# A nanobody against a Pleosporomycetidae TPR-like protein

One helical arginine stood out on the target, a TPR-like protein from Pleosporomycetidae, because it met both CDR1 and the framework of the starting nanobody. Nearby lay a second arginine and a helical surface rich in asparagine. All structures and binding outcomes here came from computation, not experiment.

Target sequence, possibly one domain of the protein: MYQRALQGKEKAGVPEHSILKELNNLGILYKNLGRLNEAEKMYQRALQGYEKAWGPEHTSTLNTVNNLGLLYADLGRHNEAEKMYHRALNGFEKRLGYEHERCRRLRRVLAALERSL

Starting nanobody: QVQLVESGGGSVQAGGSLRLSCAASGSTYRIGGYGWFRQAPGKEREGVAALNANDGSTYYADSVKGRFTVSLDNAKNTVYLQMNSLKPEDTALYYCAAADTFNSDYLPESSYRYWGQGTQVTVSA

Predicted structure:
């Protein structure tokens, strides 16, 4: 049902920003409720939509990548978390610069993850 | 693993000003946004103001737009709420909250994982 609504809007060739935002928001909600597998499904759908609509390095895409990394870390899936964090960091460094606060924080997240491995 | 401590609450007459502070500690590098919420007696908690910790974007409830300003000192990991032109209906227990996720809108309470214990603001007529 909701997937058909998303597909219907995508057939017009113009991605629906509010639908993708809602998927990311549902991922956040499920994560905060402790429903981590549901959160993953929502984030993955949002990521696929953002990648198709705006590309792999758009800020919305990278925010969702970052959220998946945080979720995978909470799930103990550290290799997947590291992969997502590196993707987000690489993209944000290109967009914002190495010294930007977002990038500094991501490098601290990566360092903390490596300490726990 | 993030702790939040509010301060700066107190009593003030209508038309007055207060500035709340929220000191964040712990794994603050994971935080995407900060929010201020309030709960008046007998009412549900509501979002007041929020800030994206990485780009500085701000969000306000309609009831406080033009009167309240949220800000962040990244070096101190401290969030401020400047409250001007206070009204008796602003009387509430004010909470600081932090989200360990990244979003385009930080006003909804459902975005927040970490919460402070609150600081009381009382506005007299």
């Amino acid at each position: 049902m909701y997937q058909r609504a998303l597909q219907g809007k995508e057939k017009a060739g113009v991605p629906e920003h509010s639908i993708l935002k809602e998927l990311n928001n549902l991922g956040i909600l499920y994560k905060n409720l402790g429903r981590l597998n549901e959160a993953e499904k929502m984030y993955q759908r949002a990521l696929q939509g953002y990648e198709k609509a705006w590309g792999p390095e758009h800020t919305s895409t990278l925010n969702t990548v970052n959220n998946l990394g945080l979720l995978y870390a909470d799930l103990g899936r550290h290799n997947e978390a590291e992969k997502m964090y590196h993707r987000a960091l690489n993209g944000f460094e290109k967009r914002l610069g190495y010294e930007h606060e977002r990038c500094r924080r991501l490098r601290r997240v990566l360092a903390a993850l490596e300490r726990s491995l | 693993q993030v702790q939040l401590v509010e301060s700066g609450g107190g009593s003030v007459q209508a038309g007055g000003s207060l500035r709340l502070s929220c000191a964040a500690s712990g794994s603050t590098y994971r935080i995407g946004g900060y929010g201020w919420f309030r709960q008046a007696p007998g009412k549900e908690r509501e979002g007041v103001a929020a800030l994206n910790a990485n780009d500085g974007s701000t969000y306000y409830a309609d009831s406080v737009k033009g009167r309240f300003t949220v800000s962040l000192d990244n070096a101190k990991n401290t969030v401020y709420l400047q409250m001007n032109s206070l009204k008796p209906e602003d009387t509430a227990l004010y909470y600081c909250a932090a989200a360990d996720t990244f979003n385009s809108d930080y006003l909804p309470e459902s975005s927040y994982r970490y919460w402070g214990q609150g600081t009381q603001v009382t506005v007299s007529a």

Numbering ran sequentially along each chain, not by an antibody scheme. Initially, binder Y29, I31 and N74 surrounded that first arginine, target R105. In CDR3, binder F102 rested against target N63, N66, N67, L70 and R102, while binder D100 and R113 formed salt bridges with target K31 and D74, respectively. Each mutant was built from and compared with the reference, the best design up to that point.

## The centre of CDR3 and the edge of CDR1

T101I, in CDR3, ranked worse than the starting design. Threonine had rested against target I28 and K31; isoleucine kept I28 but traded K31 for N67. Neighbouring binder F102 lost its backbone hydrogen bond to target N24 and its contact with L70, suggesting that the extra bulk displaced the loop.

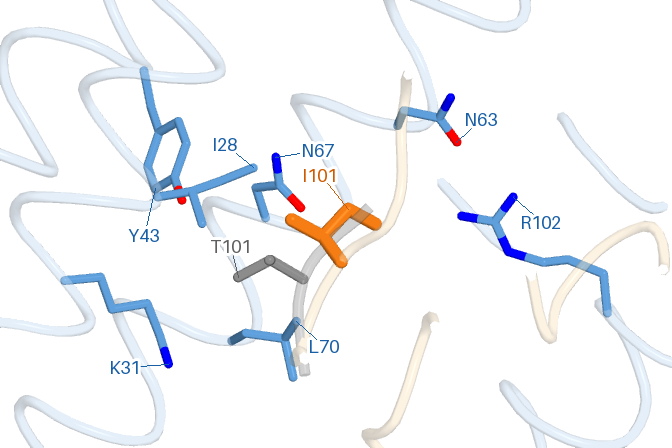
T101I is shown with the old side chain in gray, the new one in orange, and target residues including I28, K31 and N67 in blue. Here and below, any dashes link polar atoms that lie close in one sampled model; only those that persist from model to model count as bonds in the text.

G32N, in CDR1, gave a better predicted binder and became the reference. Glycine had no stable target contact, and asparagine only grazed target R105. Elsewhere, binder S110 gained contact with target L29, while binder R30 lost its salt bridge to target D74 and binder D100 no longer sat near that like charge. The benefit may therefore have been indirect.

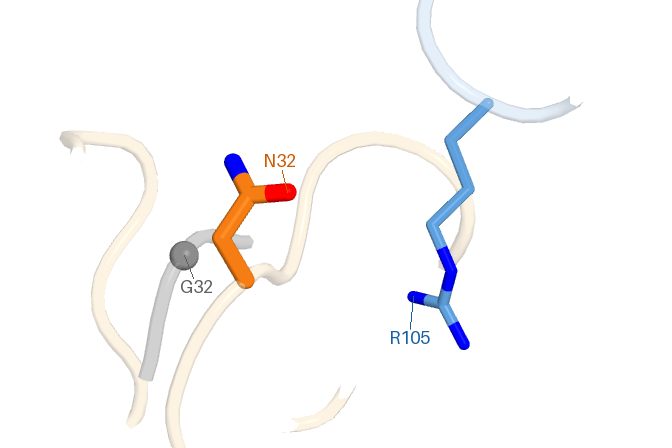
G32N is shown beside target R105.

## CDR2 and CDR1 around the target arginines

The CDR2 mutation N54L was expected to hurt. Asparagine had lain against target R102, and leucine reached R105 as well. A purely hydrocarbon side chain cannot accept hydrogen bonds from arginine, which may have outweighed the added contact.

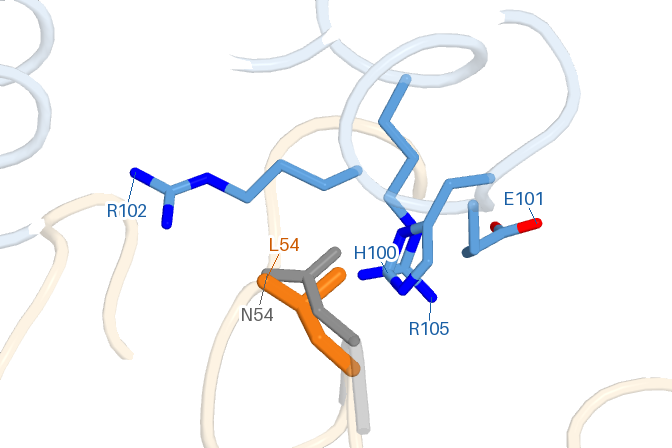
N54L is shown with target H100, E101, R102 and R105.

N54W, at the same position, ranked worse. Tryptophan spread across target E101, R102 and R105, and binder S104 gained contact with target K21, but binder F102 lost target L70. As with leucine, covering more of this charged patch with hydrophobic bulk appeared to be a poor trade.

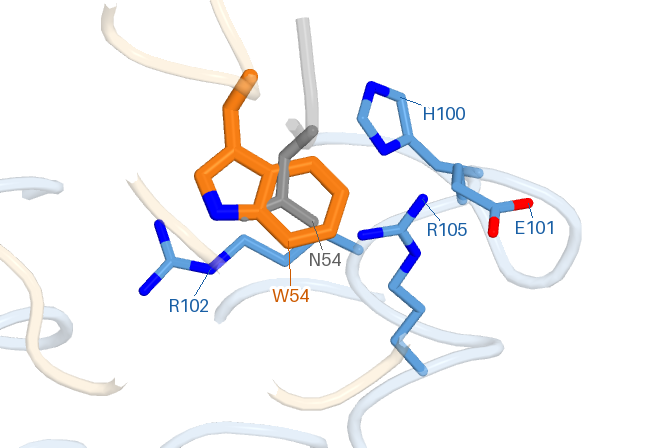
N54W is shown near target E101, R102 and R105.

T28I, in CDR1, made a poorer predicted binder. Threonine had only brushed target R105, and isoleucine made no lasting target contact. Losing a hydroxyl near the arginine may have mattered, though so faint a contact explained little.

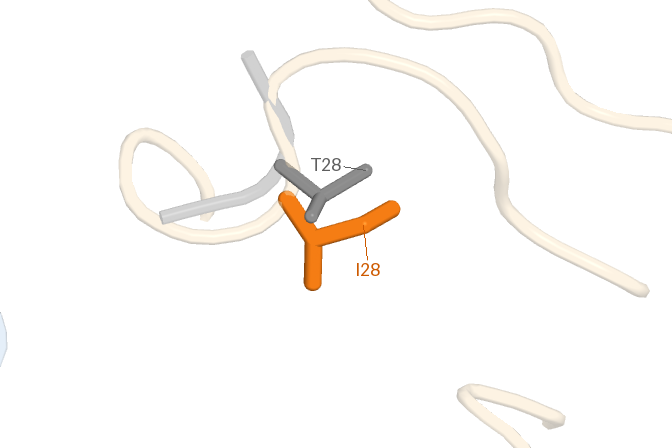
T28I is shown with no target residue close enough to draw.

## CDR3 flanks and neighbouring loops

Together, Y29F in CDR1, N54D in CDR2, and S104D and S111F in CDR3 left the ranking about the same. Binder F29 kept tyrosine's contacts with target R108 and V109, adding A112 and a backbone hydrogen bond to R105. Binder D54 gained salt bridges to target R102 and R105, while binder D104 and F111 settled against target K21 and I28, respectively. Binder S110 lost target L29. The new contacts brought no net predicted gain, and the set was not kept.

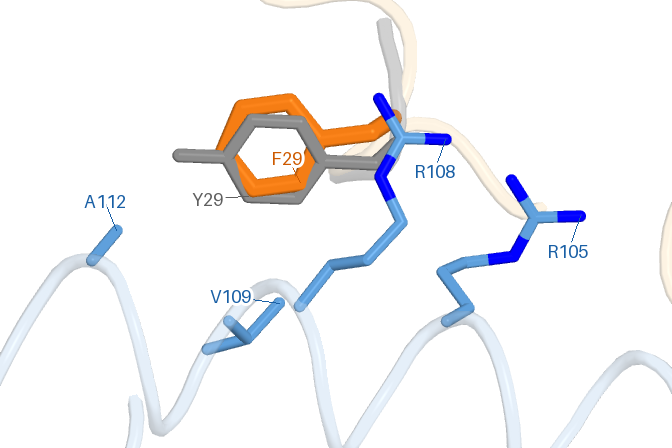
Y29F is shown with target R105, R108, V109 and A112.

The CDR3 mutant T101V, S104E, S110N and Y112F ranked level with the reference and was not carried forward. Valine kept target I28 and K31 but lost N67, and binder N110 lost target L29. Glutamate reached target K21 and hydrogen-bonded to S60, while binder position 112 stayed at the margin of target N32. Gains and losses may have cancelled.

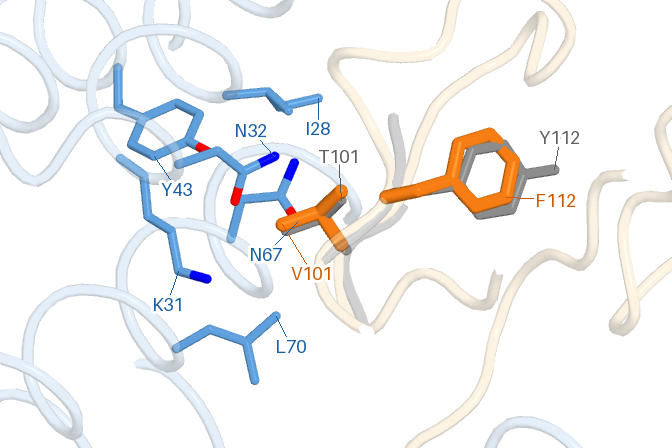
T101V and Y112F are shown with target residues including I28, K31 and N32.

Combining Y29F, N54D, S111Y and R113D produced a far poorer predicted binder. Binder F29 kept its contacts, and D54 again paired with target R102 and R105. Binder Y111 met target N25 and I28 but lost the backbone hydrogen bond to target N32. The charge reversal at binder 113 swapped a salt bridge with target D74 for one with K31. Binder F102 also stopped packing against target N67 and L70, and binder S110 against target L29. Since Y29F and N54D had been tolerated in another combination, suspicion fell on S111Y or R113D, though neither was isolated.

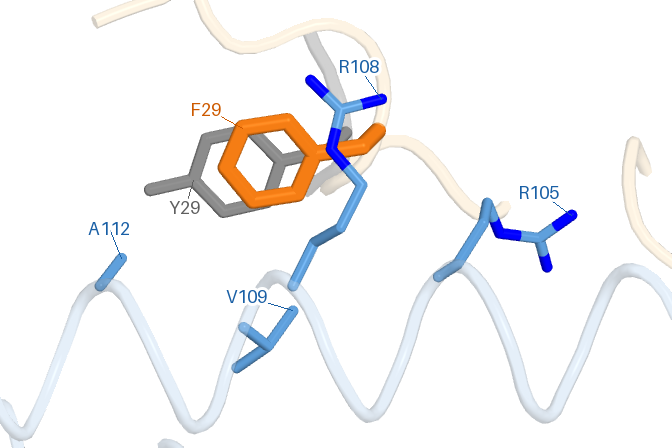
Y29F is shown beside target R105, R108, V109 and A112.

## Loops facing the asparagine-rich surface

N103S, in CDR3, ranked better and was carried forward. Serine preserved the hydrogen bond to target N25 while giving up asparagine's contact with target I28. A small hydroxyl could stand in for the amide, but the contacts did not explain the improvement.

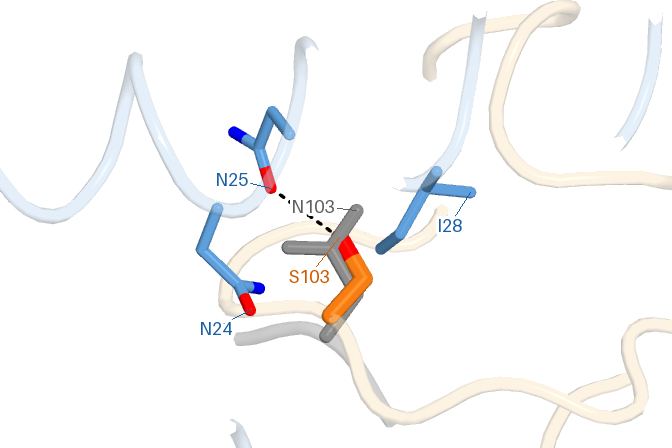
N103S is shown with target N24, N25 and I28.

N32L, in the binder's CDR1, was expected to hurt greatly. A marginal contact with target R105 gave way to an equally marginal one with N66. Binder Y29 gained contact with target R105, while binder F102 no longer packed against target N67. Leucine may have disturbed how CDR1 sat against CDR3, since its own contacts seemed too slight for so large a drop.

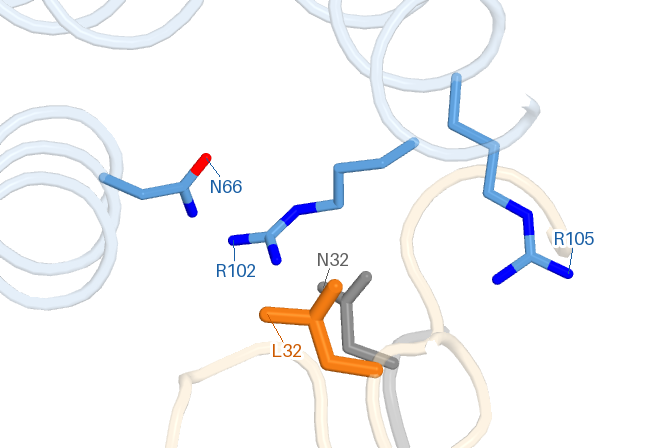
Binder N32L is shown with target N66, R102 and R105.

The mutant carrying R30N and N32S in CDR1 with D100R and F102L in CDR3 ranked far worse. It could not be placed reliably on the target, so its contacts were unknown. Both CDR1 residues had been peripheral, whereas binder F102 had been central and binder D100 had paired with target K31. An arginine facing that lysine could have turned attraction into repulsion, but no single mutation could be blamed.

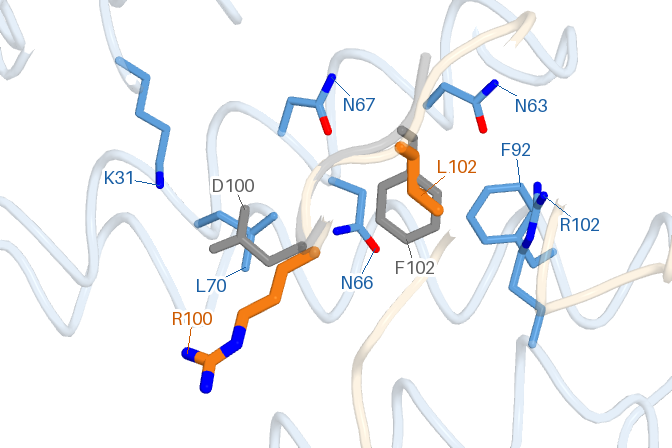
F102L and D100R are shown with target residues including K31, N63, N67 and R102.

## CDR2 and the CDR3 core

A53Q, in CDR2, was expected to make little difference and was not kept. Like alanine, glutamine only skimmed target R105. Binder Y29 gained contact with that arginine, while the binder's I31 backbone and framework N74 lost their hydrogen bonds to it.

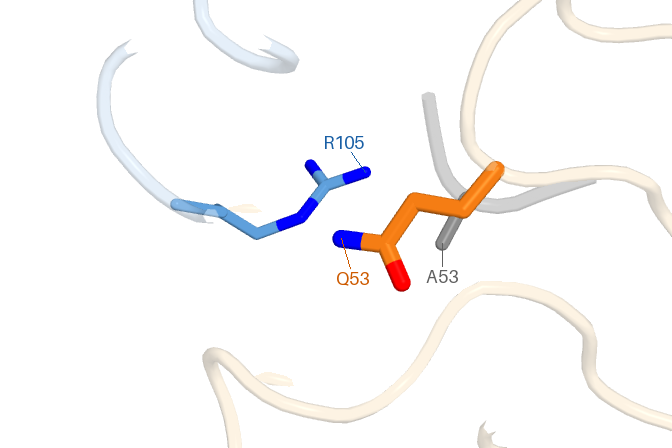
A53Q is shown next to target R105.

With S103A in CDR3, the ranking stayed about the same, and serine remained. Alanine lost the hydrogen bond to target N25 and made only glancing contact with I28, implying that the bond contributed little.

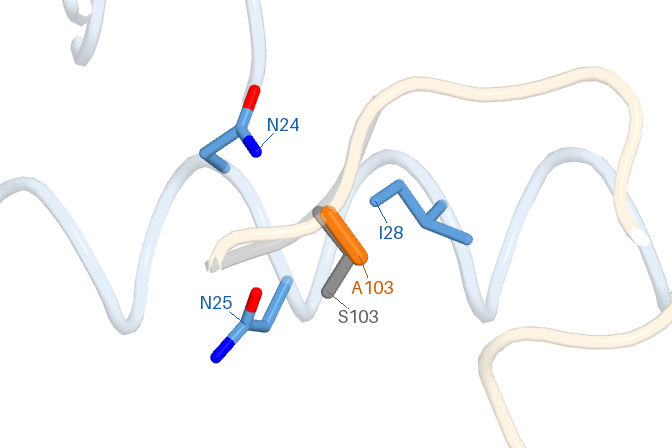
S103A is shown near target N24, N25 and I28.

N52D in CDR2, with T101S, F102L and S111L in CDR3, yielded a better predicted binder and the new reference. Binder position 52, previously without a stable partner, formed a salt bridge with target R102. Binder S101 kept target I28 but released K31 and N67. Binder L102 retained target N63, N66, R102 and the backbone hydrogen bond to N67; it gained target F92 but lost the bond to N24 and packing against N67 and L70. Binder L111 lay against target I28 and made a backbone hydrogen bond to target N32, both of which serine had only grazed. Binder Y29 also reached target A112, while binder I31 lost its bond to target R105. Complementary charge and hydrophobic fit plausibly helped, but the credit belonged to the whole set.

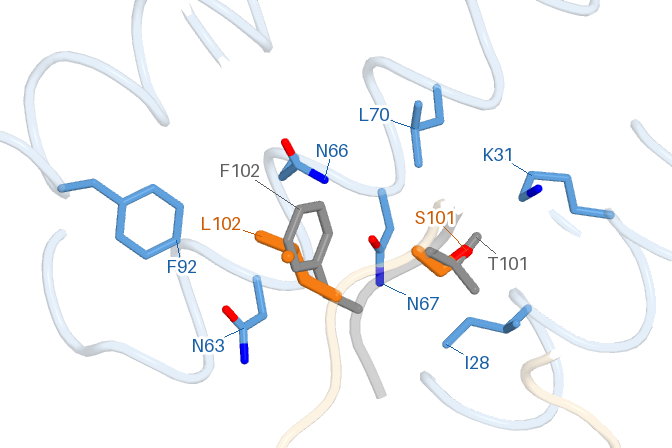
F102L and T101S are shown with target residues including I28, N63, N66 and F92.

Restoring asparagine with S103N ranked about the same, so serine was retained. Serine now only brushed target N63, whereas asparagine hydrogen-bonded to target N24 and N25 and touched I28. Binder I31 regained its backbone bond to target R105. Serine's earlier advantage apparently depended on the surrounding residues.

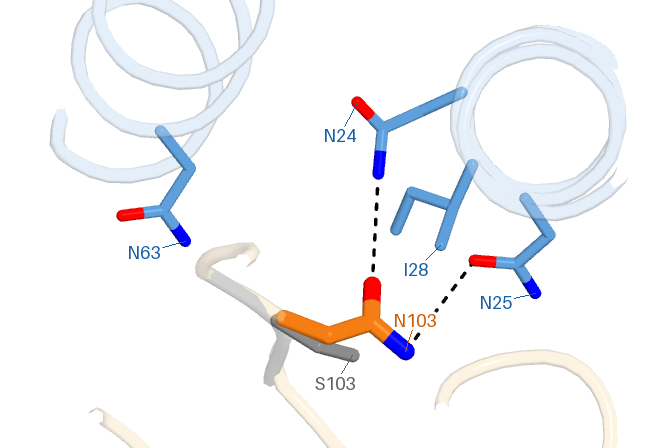
S103N is shown with target N24, N25, I28 and N63.

N54E in CDR2, together with L102Q, L111V and R113K in CDR3, ranked far worse. Glutamate gained a salt bridge to target R102 but lost the hydrogen bond to R105, and lysine preserved the pairing with target D74. Glutamine lost target F92, and the shorter valine lost target I28, although both kept their backbone hydrogen bonds. Reduced hydrophobic contact was a plausible cause, but these mutations were not tested separately.

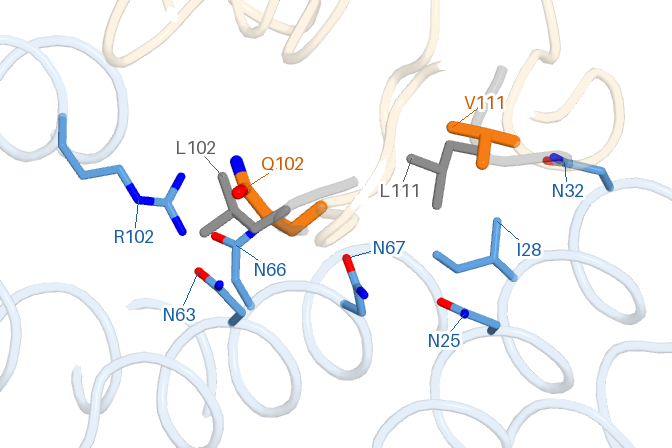
L102Q and L111V are shown with target residues including I28, N32, N63 and N67.

## The whole interface

The best design carried G32N, N52D, T101S, F102L, N103S and S111L. It ranked far better than the starting nanobody, and its interface was predicted with confidence.

Final sequence: QVQLVESGGGSVQAGGSLRLSCAASGSTYRINGYGWFRQAPGKEREGVAALDANDGSTYYADSVKGRFTVSLDNAKNTVYLQMNSLKPEDTALYYCAAADSLSSDYLPESLYRYWGQGTQVTVSA

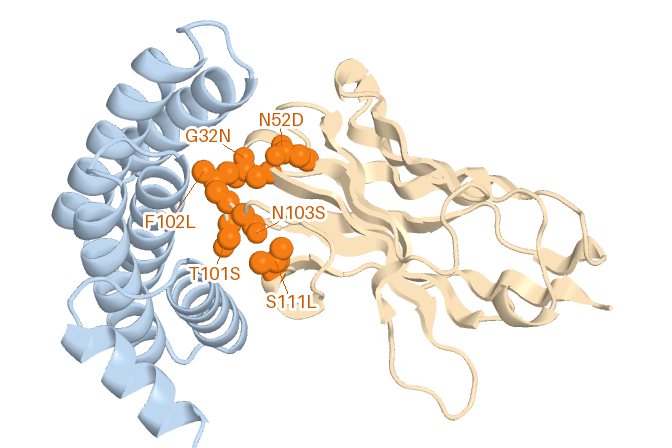
The final complex is shown with the target in pale blue, the binder in pale orange, and side chains that differ from the start as orange spheres.

At the centre, the predictions favored hydrophobic side chains at binder 102 and 111, with leucines reaching target F92 and I28, and a small residue at binder 101. Backbone hydrogen bonds tied binder 102 to target N67, and binder 110 and 111 to target N32. Around these, they favored complementary charges: binder D52 with target R102, binder D100 with target K31, and binder R113 with target D74. Much of this evidence came from combined mutations.

Near target R105, the preferred binder residues were polar: T28, N32, N54 and framework N74, with an aromatic ring at binder 29 covering target R108, V109 and A112. Binder 103 tolerated serine, alanine or asparagine, depending on context.

The predictions disfavored bulky hydrophobic replacements at binder 28, 32, 54 and 101. They also disfavored combinations that reversed the charge at binder 100 or 113, or made 102 polar while shortening 111. Extra contacts alone were a poor guide to better predicted binding.